Side-chain changes at a nanobody interface with an HxlR family regulator

The target is an HxlR family transcriptional regulator from Alkalibaculum bacchi, possibly a single domain of it. Its site is mostly helical, with contributions from strands and loops, and combines a hydrophobic patch with exposed lysines and glutamates.

Target sequence: MKRMQSELQYGSNAGNRYDFKITQKVLAGKWKNILIWNIHLHKNIRFNKFKKFIPDITTKMLSQELKFLCDHDIVEKTIYNYVPPMVVYSLTERGKSLVPILVAMNQWGIHNKDILENKKES

Starting nanobody: EVQLLESGGGLVQPGGSLRLSCAASGRTSSIVSMAWFRQAPGKERELVSEIFSGGIKLYADSVKGRFTISRDNSKNTLYLQMNSLKPEDTAVYYCNADVSKKKRTPNYWGQGTLVTVSS

The predicted pose of the binder on its target:
């Protein structure tokens, strides 16, 4: 049932359309936002450097998530002809445009973390 | 192309303040974000702070509350106000700008300005 995901379009006067599903789909799962963030943070990053900064990601999951981001024009893969070849990932213009959104999400979470921390311990 | 020129570095005592400037020239209308990075001897370059064209600012945890990033768009100049400086802040500070160029965001670096914090 996928109909509900198209019902809201924040900030639009173009009728009944909602586009939150597009952003949610691009950022879905555990890894996409942190991958985009790390690529931005390092400006250009090699494949073997990701696990240094994200030690919990498996190589299989890293490859799958990077392929998704490349296929959707969020990340650009560049191959330099060295021996061995050097593969570098960077953000596209579309990918860079997501960075302020990720920053705003993180800032909101930090500002509001006390809502989730109603615990009875000292 | 975009050229970046940093200034304002120097020697300061712990607890002191400095204000860094980065003047941007060239095709500055295409700049989508500007940032300060720093590199201490023997360490990798790290992001210190960034400001996006929409006004969102970010700070590394190590500088939050002490550093303030700002940008004067009419002068195409990026600033970093550094207060309560510590010896750990000693580094070469680099200005960086991300530029929109069709589907890509190439980035450009300044030559750096040295900040030394010592007693």
């Amino acid at each position: 049932m996928k109909r509900m995901q198209s019902e809201l379009q924040y900030g639009s006067n173009a009728g009944n359309r909602y586009d939150f599903k597009i952003t949610q789909k691009v950022l879905a799962g555990k890894w996409k936002n942190i991958l985009i963030w790390n690529i931005h943070l390092h400006k250009n990053i090699r494949f073997n450097k990701f696990k240094k900064f994200i030690p919990d990601i498996t190589t299989k999951m890293l490859s799958q998530e990077l392929k998704f981001l490349c296929d959707h024009d969020i990340v650009e893969k560049t191959i330099y002809n060295y021996v061995p070849p050097m593969v570098v990932y960077s953000l596209t213009e579309r990918g860079k445009s997501l960075v302020p959104i990720l920053v705003a999400m993180n800032q909101w979470g930090i500002h509001n973390k006390d809502i989730l921390e109603n615990k009875k311990e000292s | 192309e975009v050229q970046l020129l940093e200034s304002g570095g120097g020697l300061v005592q712990p607890g002191g303040s400095l204000r860094l400037s980065c003047a941007a020239s060239g095709r500055t209308s295409s700049i989508v974000s500007m940032a300060w990075f720093r590199q201490a001897p023997g360490k990798e370059r790290e992001l210190v702070s960034e400001i996006f064209s929409g006004g969102i600012k970010l700070y590394a945890d190590s500088v939050k509350g002490r550093f303030t990033i700002s940008r004067d768009n009419s002068k195409n100049t990026l600033y970093l106000q550094m207060n309560s400086l510590k010896p750990e802040d000693t580094a070469v500070y680099y200005c960086n700008a991300d530029v929109s160029k069709k589907k890509r965001t190439p980035n450009y670096w300044g030559q750096g300005t040295l900040v030394t914090v010592s007693s």

All structures here are modelled, so every effect on binding is a prediction rather than a measurement. Residues are numbered sequentially along each chain, not by an antibody scheme, and all changes are in the binder.

Initially, binder F52, I56 and L58 in CDR2 cover the patch formed by target W37, V99, P100 and V103. Binder S33, E50 and D98 converge on target K96, while CDR3 also reaches target K43, E76, L91 and E93. This design is the first running best.

Step 1 makes the change D98Y in CDR3, where the aspartate forms salt bridges with target K43 and K96. Predicted affinity is lower. The variant cannot be placed reliably on the target, but a bulky, neutral ring is presumably a poor substitute for a negative charge between lysines.

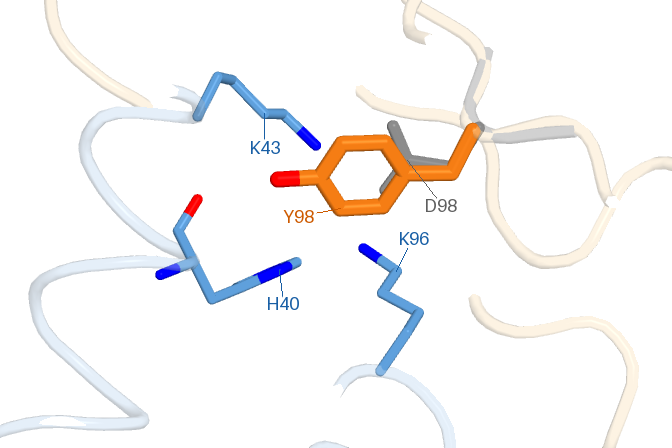
D98Y laid onto the earlier design's pose, with the old side chain gray, the new one orange and target H40, K43 and K96 blue. Dashes in these pictures mark polar contacts in a single prediction; a bond that most other predictions lack is treated as absent in the text.

Step 2 combines I56A+D98S+T105S. Binder I56 rests on target P100, D98 bridges the lysines, and T105 in CDR3 hydrogen-bonds to the target L91 backbone while touching target E93 and K96. The modelled interface deteriorates. No dependable pose emerges, and the lost charge cannot be separated from the lost bulk.

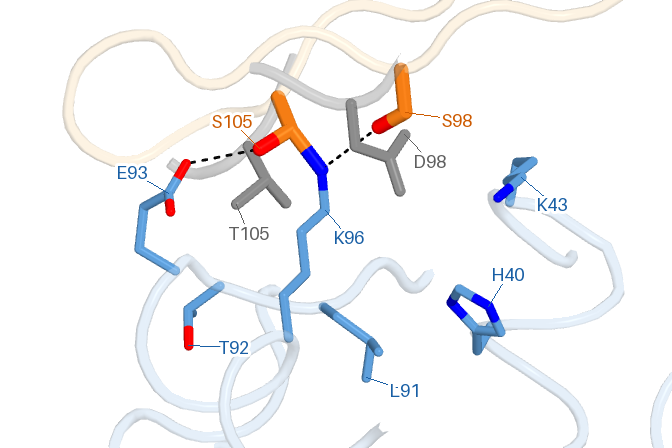
T105S and D98S beside target H40, K43, L91, T92, E93 and K96.

Step 3 introduces L58W in CDR2, replacing a leucine that lies against target W37 and V103. Predicted affinity is much higher, and the variant becomes the running best. Tryptophan touches the same residues, so the gain probably reflects how a broad aromatic face fits this hydrophobic surface.

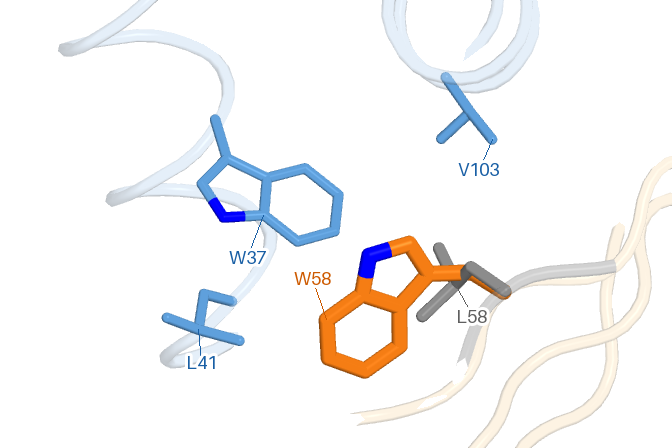
L58W with target W37, L41 and V103.

Step 4 applies D98S+S100T+R104M in CDR3. Binder D98 pairs with target K43 and K96, S100 hydrogen-bonds to target E93, and R104 forms a salt bridge with target E76. Predicted binding is reduced. S98 offers only a hydrogen bond to target K96, T100 merely touches target E93, and M104 has no lasting partner. Hydrogen bonds from binder N96 to target K43 and binder K103 to target E93 also disappear, suggesting a looser polar network overall.

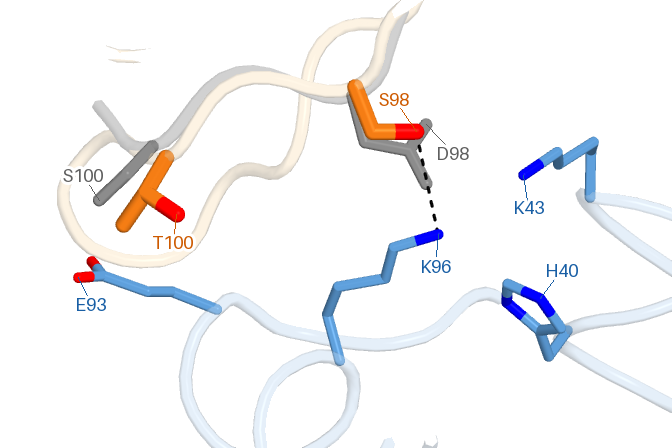
D98S and S100T near target H40, K43, E93 and K96.

Step 5 tests D98N alone, turning the carboxylate between target K43 and K96 into an amide. Predicted affinity decreases sharply, and the binder's placement becomes uncertain. Because asparagine is nearly the same size as aspartate, charge is the likely requirement here.

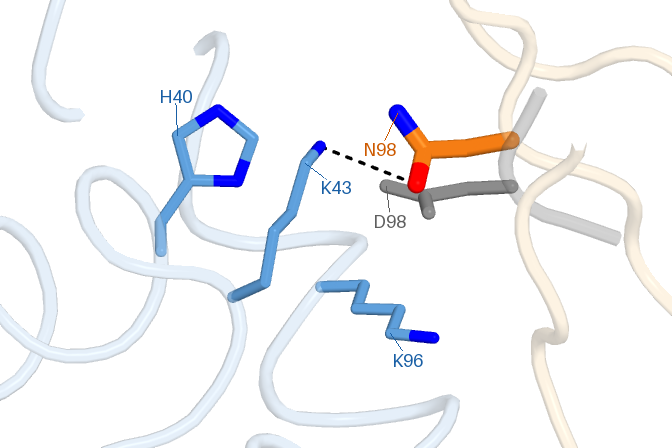
D98N with target H40, K43 and K96.

Step 6 makes S33D in CDR1, where serine hydrogen-bonds to target K96. The predicted effect is negative, although D33 forms a salt bridge with that lysine. The contacts do not explain this; one possibility is that another carboxylate near binder E50 and D98 costs more in repulsion and desolvation than it returns.

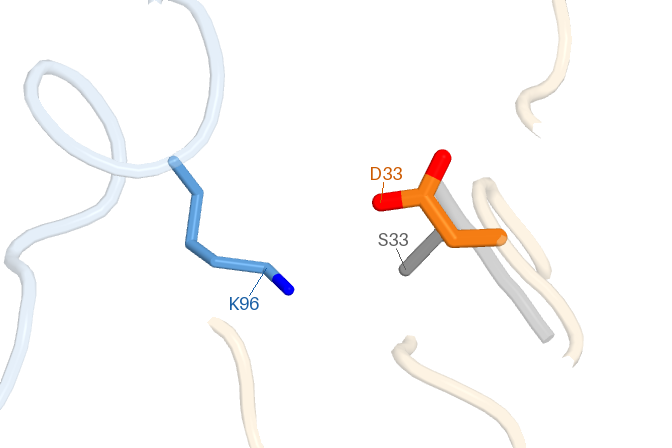
S33D beside target K96.

In step 7, R104N replaces the CDR3 arginine paired with target E76. Predicted binding is essentially unchanged, and the change is not kept. Backbone-mediated hydrogen bonds now link binder N104, K102 and T105 to target E76, E93 and K96, respectively. Meanwhile, target K96 loses its contacts with binder V32 and S33 and its salt bridge with binder E50, so gains and losses may cancel.

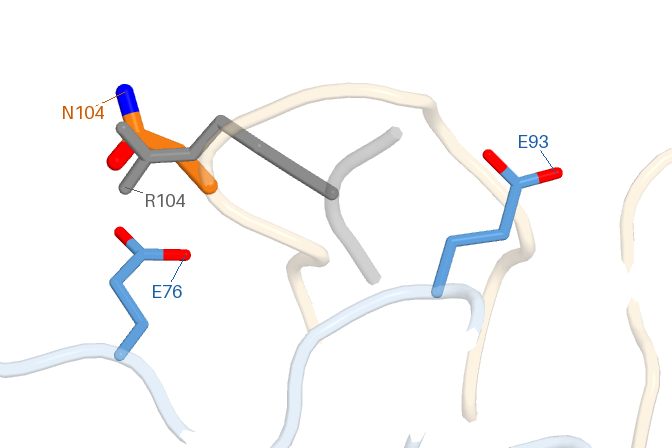
R104N with target E76 and E93.

Step 8 introduces F52T in CDR2, where the phenyl ring spans target V99, P100 and V103. The modelled interface deteriorates markedly, leaving no trustworthy pose. A short, partly polar threonine probably cannot cover this nonpolar stretch of helix.

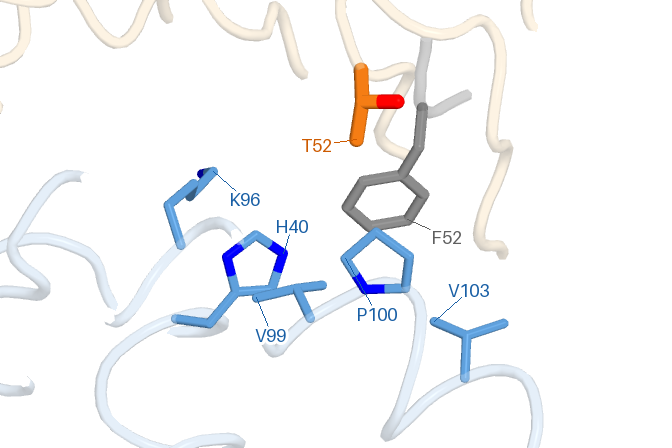
F52T with target H40, K96, V99, P100 and V103.

Step 9 combines V32A+E50G+F52G. Binder V32 in CDR1 touches target K96, E50 in CDR2 bonds with target H40 and K96, and F52 covers the hydrophobic patch. Predicted affinity is far lower, and the binding geometry is unresolved. Losing F52 could suffice, given step 8, although the other changes may contribute.

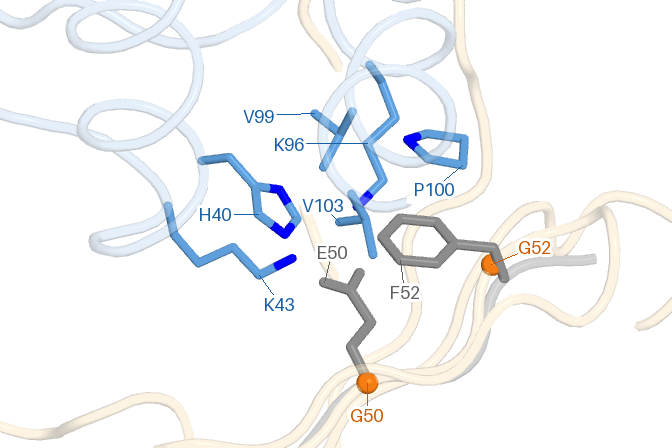
F52G and E50G laid onto the earlier design's pose, with target H40, K43, K96, V99, P100 and V103.

Step 10 makes W58F, exchanging the CDR2 tryptophan that contacts target W37 and V103. Predicted affinity increases, and F58 enters the running best. Both contacts persist, and binder R104 additionally settles against target E76. The smaller, wholly nonpolar ring may fit more neatly while keeping the aromatic face that leucine lacks.

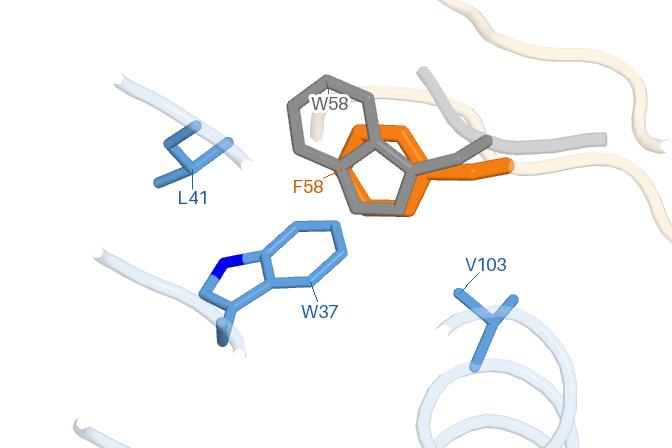
W58F with target W37, L41 and V103.

Step 11 applies I56V+D98K+K103Y. Binder I56 touches target P100 and V103, D98 bridges the target lysines, and K103 in CDR3 bonds backbone to backbone with target E93. The predicted effect is strongly negative. No reliable complex results. Repulsion between binder K98 and the target lysines is plausible, but that change is not isolated here.

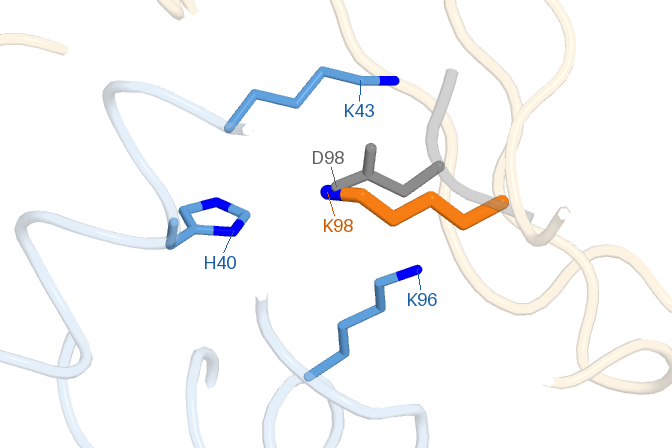
D98K with target H40, K43 and K96.

Step 12 introduces F58H+S100K+N107E. Binder F58 lies on target W37 and V103, S100 hydrogen-bonds to target E93, and N107 in CDR3 touches target K43. Predicted binding is greatly reduced, and the new contacts cannot be assigned. A more polar ring may suit the patch poorly, though either new charge could also be responsible.

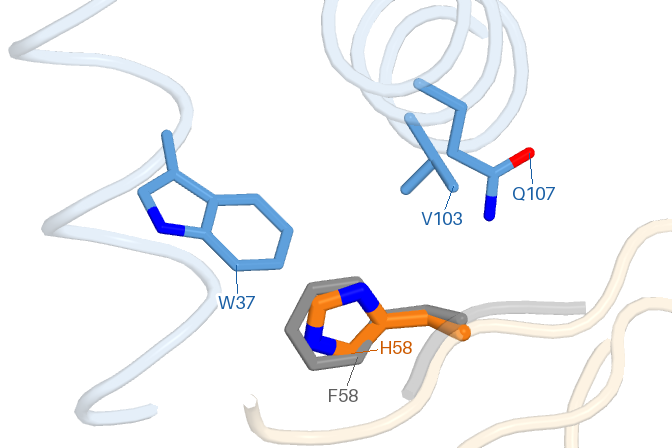
F58H near target W37, V103 and Q107.

Step 13 tests F58Q, again replacing the ring against target W37 and V103. Predicted affinity decreases. Glutamine still reaches both residues, but binder framework residue L47 loses contact with target W37. A flexible polar side chain apparently complements this surface less well than a phenyl ring, even when it has the same neighbours.

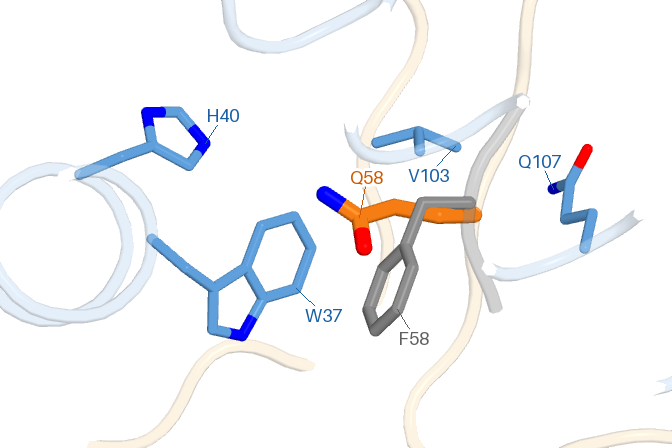
F58Q with target W37, H40, V103 and Q107.

Step 14 combines S100G+T105L+P106L in CDR3. Binder S100 hydrogen-bonds to target E93, T105 leans on target K96, and P106 has no persistent target contact. The modelled interface improves, and all three changes pass into the running best. L105 lies against target L91 and K96, G100 only grazes target E93, and L106 finds no steady partner. Binder K103 gains a further backbone hydrogen bond to target E93 and framework W109 meets target K43, while R104 loses its packing against target E76 but keeps the salt bridge. Added hydrophobic contact and an altered loop shape may both help; no single change can be credited.

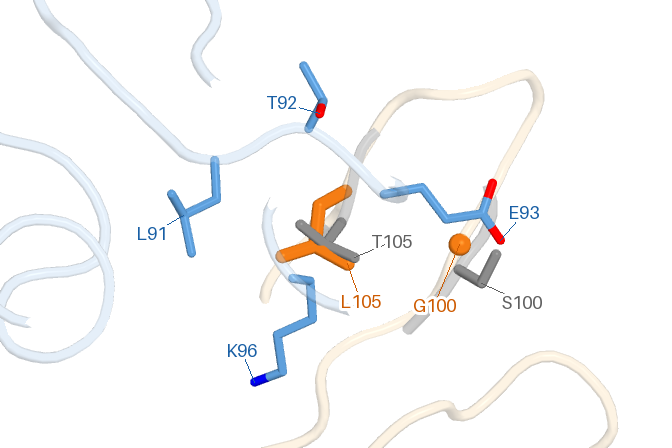
T105L and S100G beside target L91, T92, E93 and K96.

Step 15 makes G54N at a CDR2 glycine with no consistent target contact. Predicted affinity is about the same, so glycine stays. The asparagine just brushes target P100, suggesting a position at the rim of the interface.

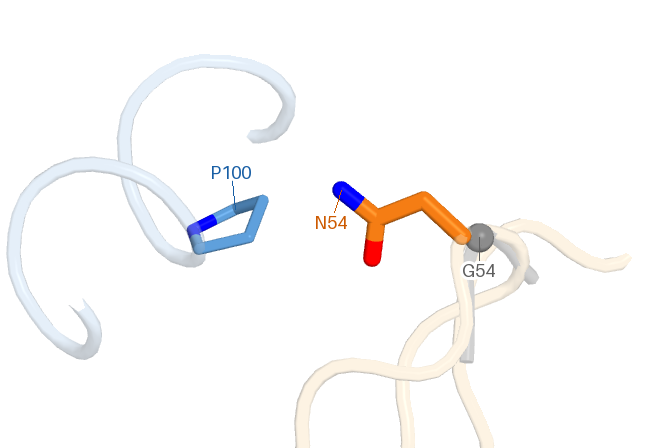
G54N near target P100.

In step 16, N107H alters the CDR3 residue resting against target K43. The predicted effect is neutral, and asparagine is retained. Histidine makes the same contact, which apparently tolerates either side chain.

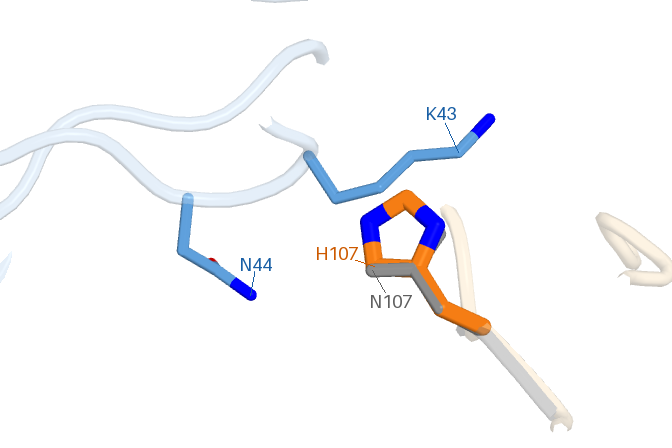
N107H with target K43 and N44.

Step 17 introduces R104Y at the arginine that forms a salt bridge with target E76. Predicted binding is effectively unchanged, and the running best stands. Tyrosine lies against target E76 instead, and binder K103 loses its added hydrogen bond to target E93. Together with step 7, this suggests that the salt bridge is replaceable.

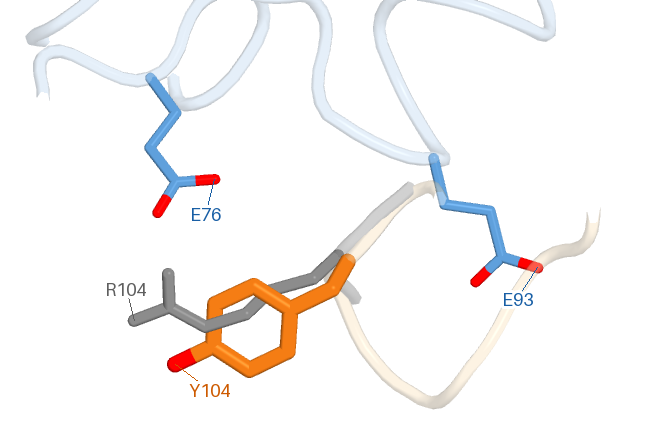
R104Y with target E76 and E93.

The overall best is the design from step 14, carrying L58F+S100G+T105L+P106L relative to the start. Its predicted affinity is far higher than that of the starting nanobody, and its interface is modelled with confidence.

Final nanobody: EVQLLESGGGLVQPGGSLRLSCAASGRTSSIVSMAWFRQAPGKERELVSEIFSGGIKFYADSVKGRFTISRDNSKNTLYLQMNSLKPEDTAVYYCNADVGKKKRLLNYWGQGTLVTVSS

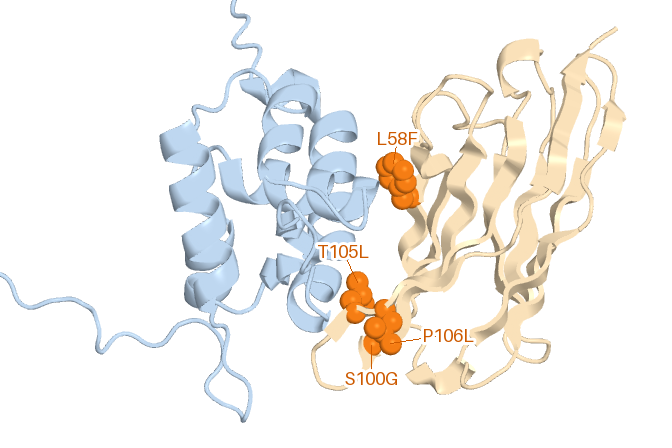
The whole final complex, with the target pale blue, the binder pale orange and side chains that differ from the start as orange spheres.

The predictions favor a binder that covers the target's hydrophobic patch and places a negative charge between its lysines. In CDR2, this means F52 over target V99, P100 and V103, and a hydrophobic aromatic ring at position 58 against target W37 and V103, with phenylalanine ahead of tryptophan and both ahead of leucine. In CDR3, it means D98 between target K43 and K96, amid polar contacts from binder S33, E50 and N96. Binder L105 against target L91 is favored in combination with G100 and L106, whereas binder positions 54, 104 and 107 accept the single changes tried without clear gain. The models disfavor neutralizing or reversing the charge at binder position 98, shrinking the side chain at 52, making 58 polar, or adding another acid at 33.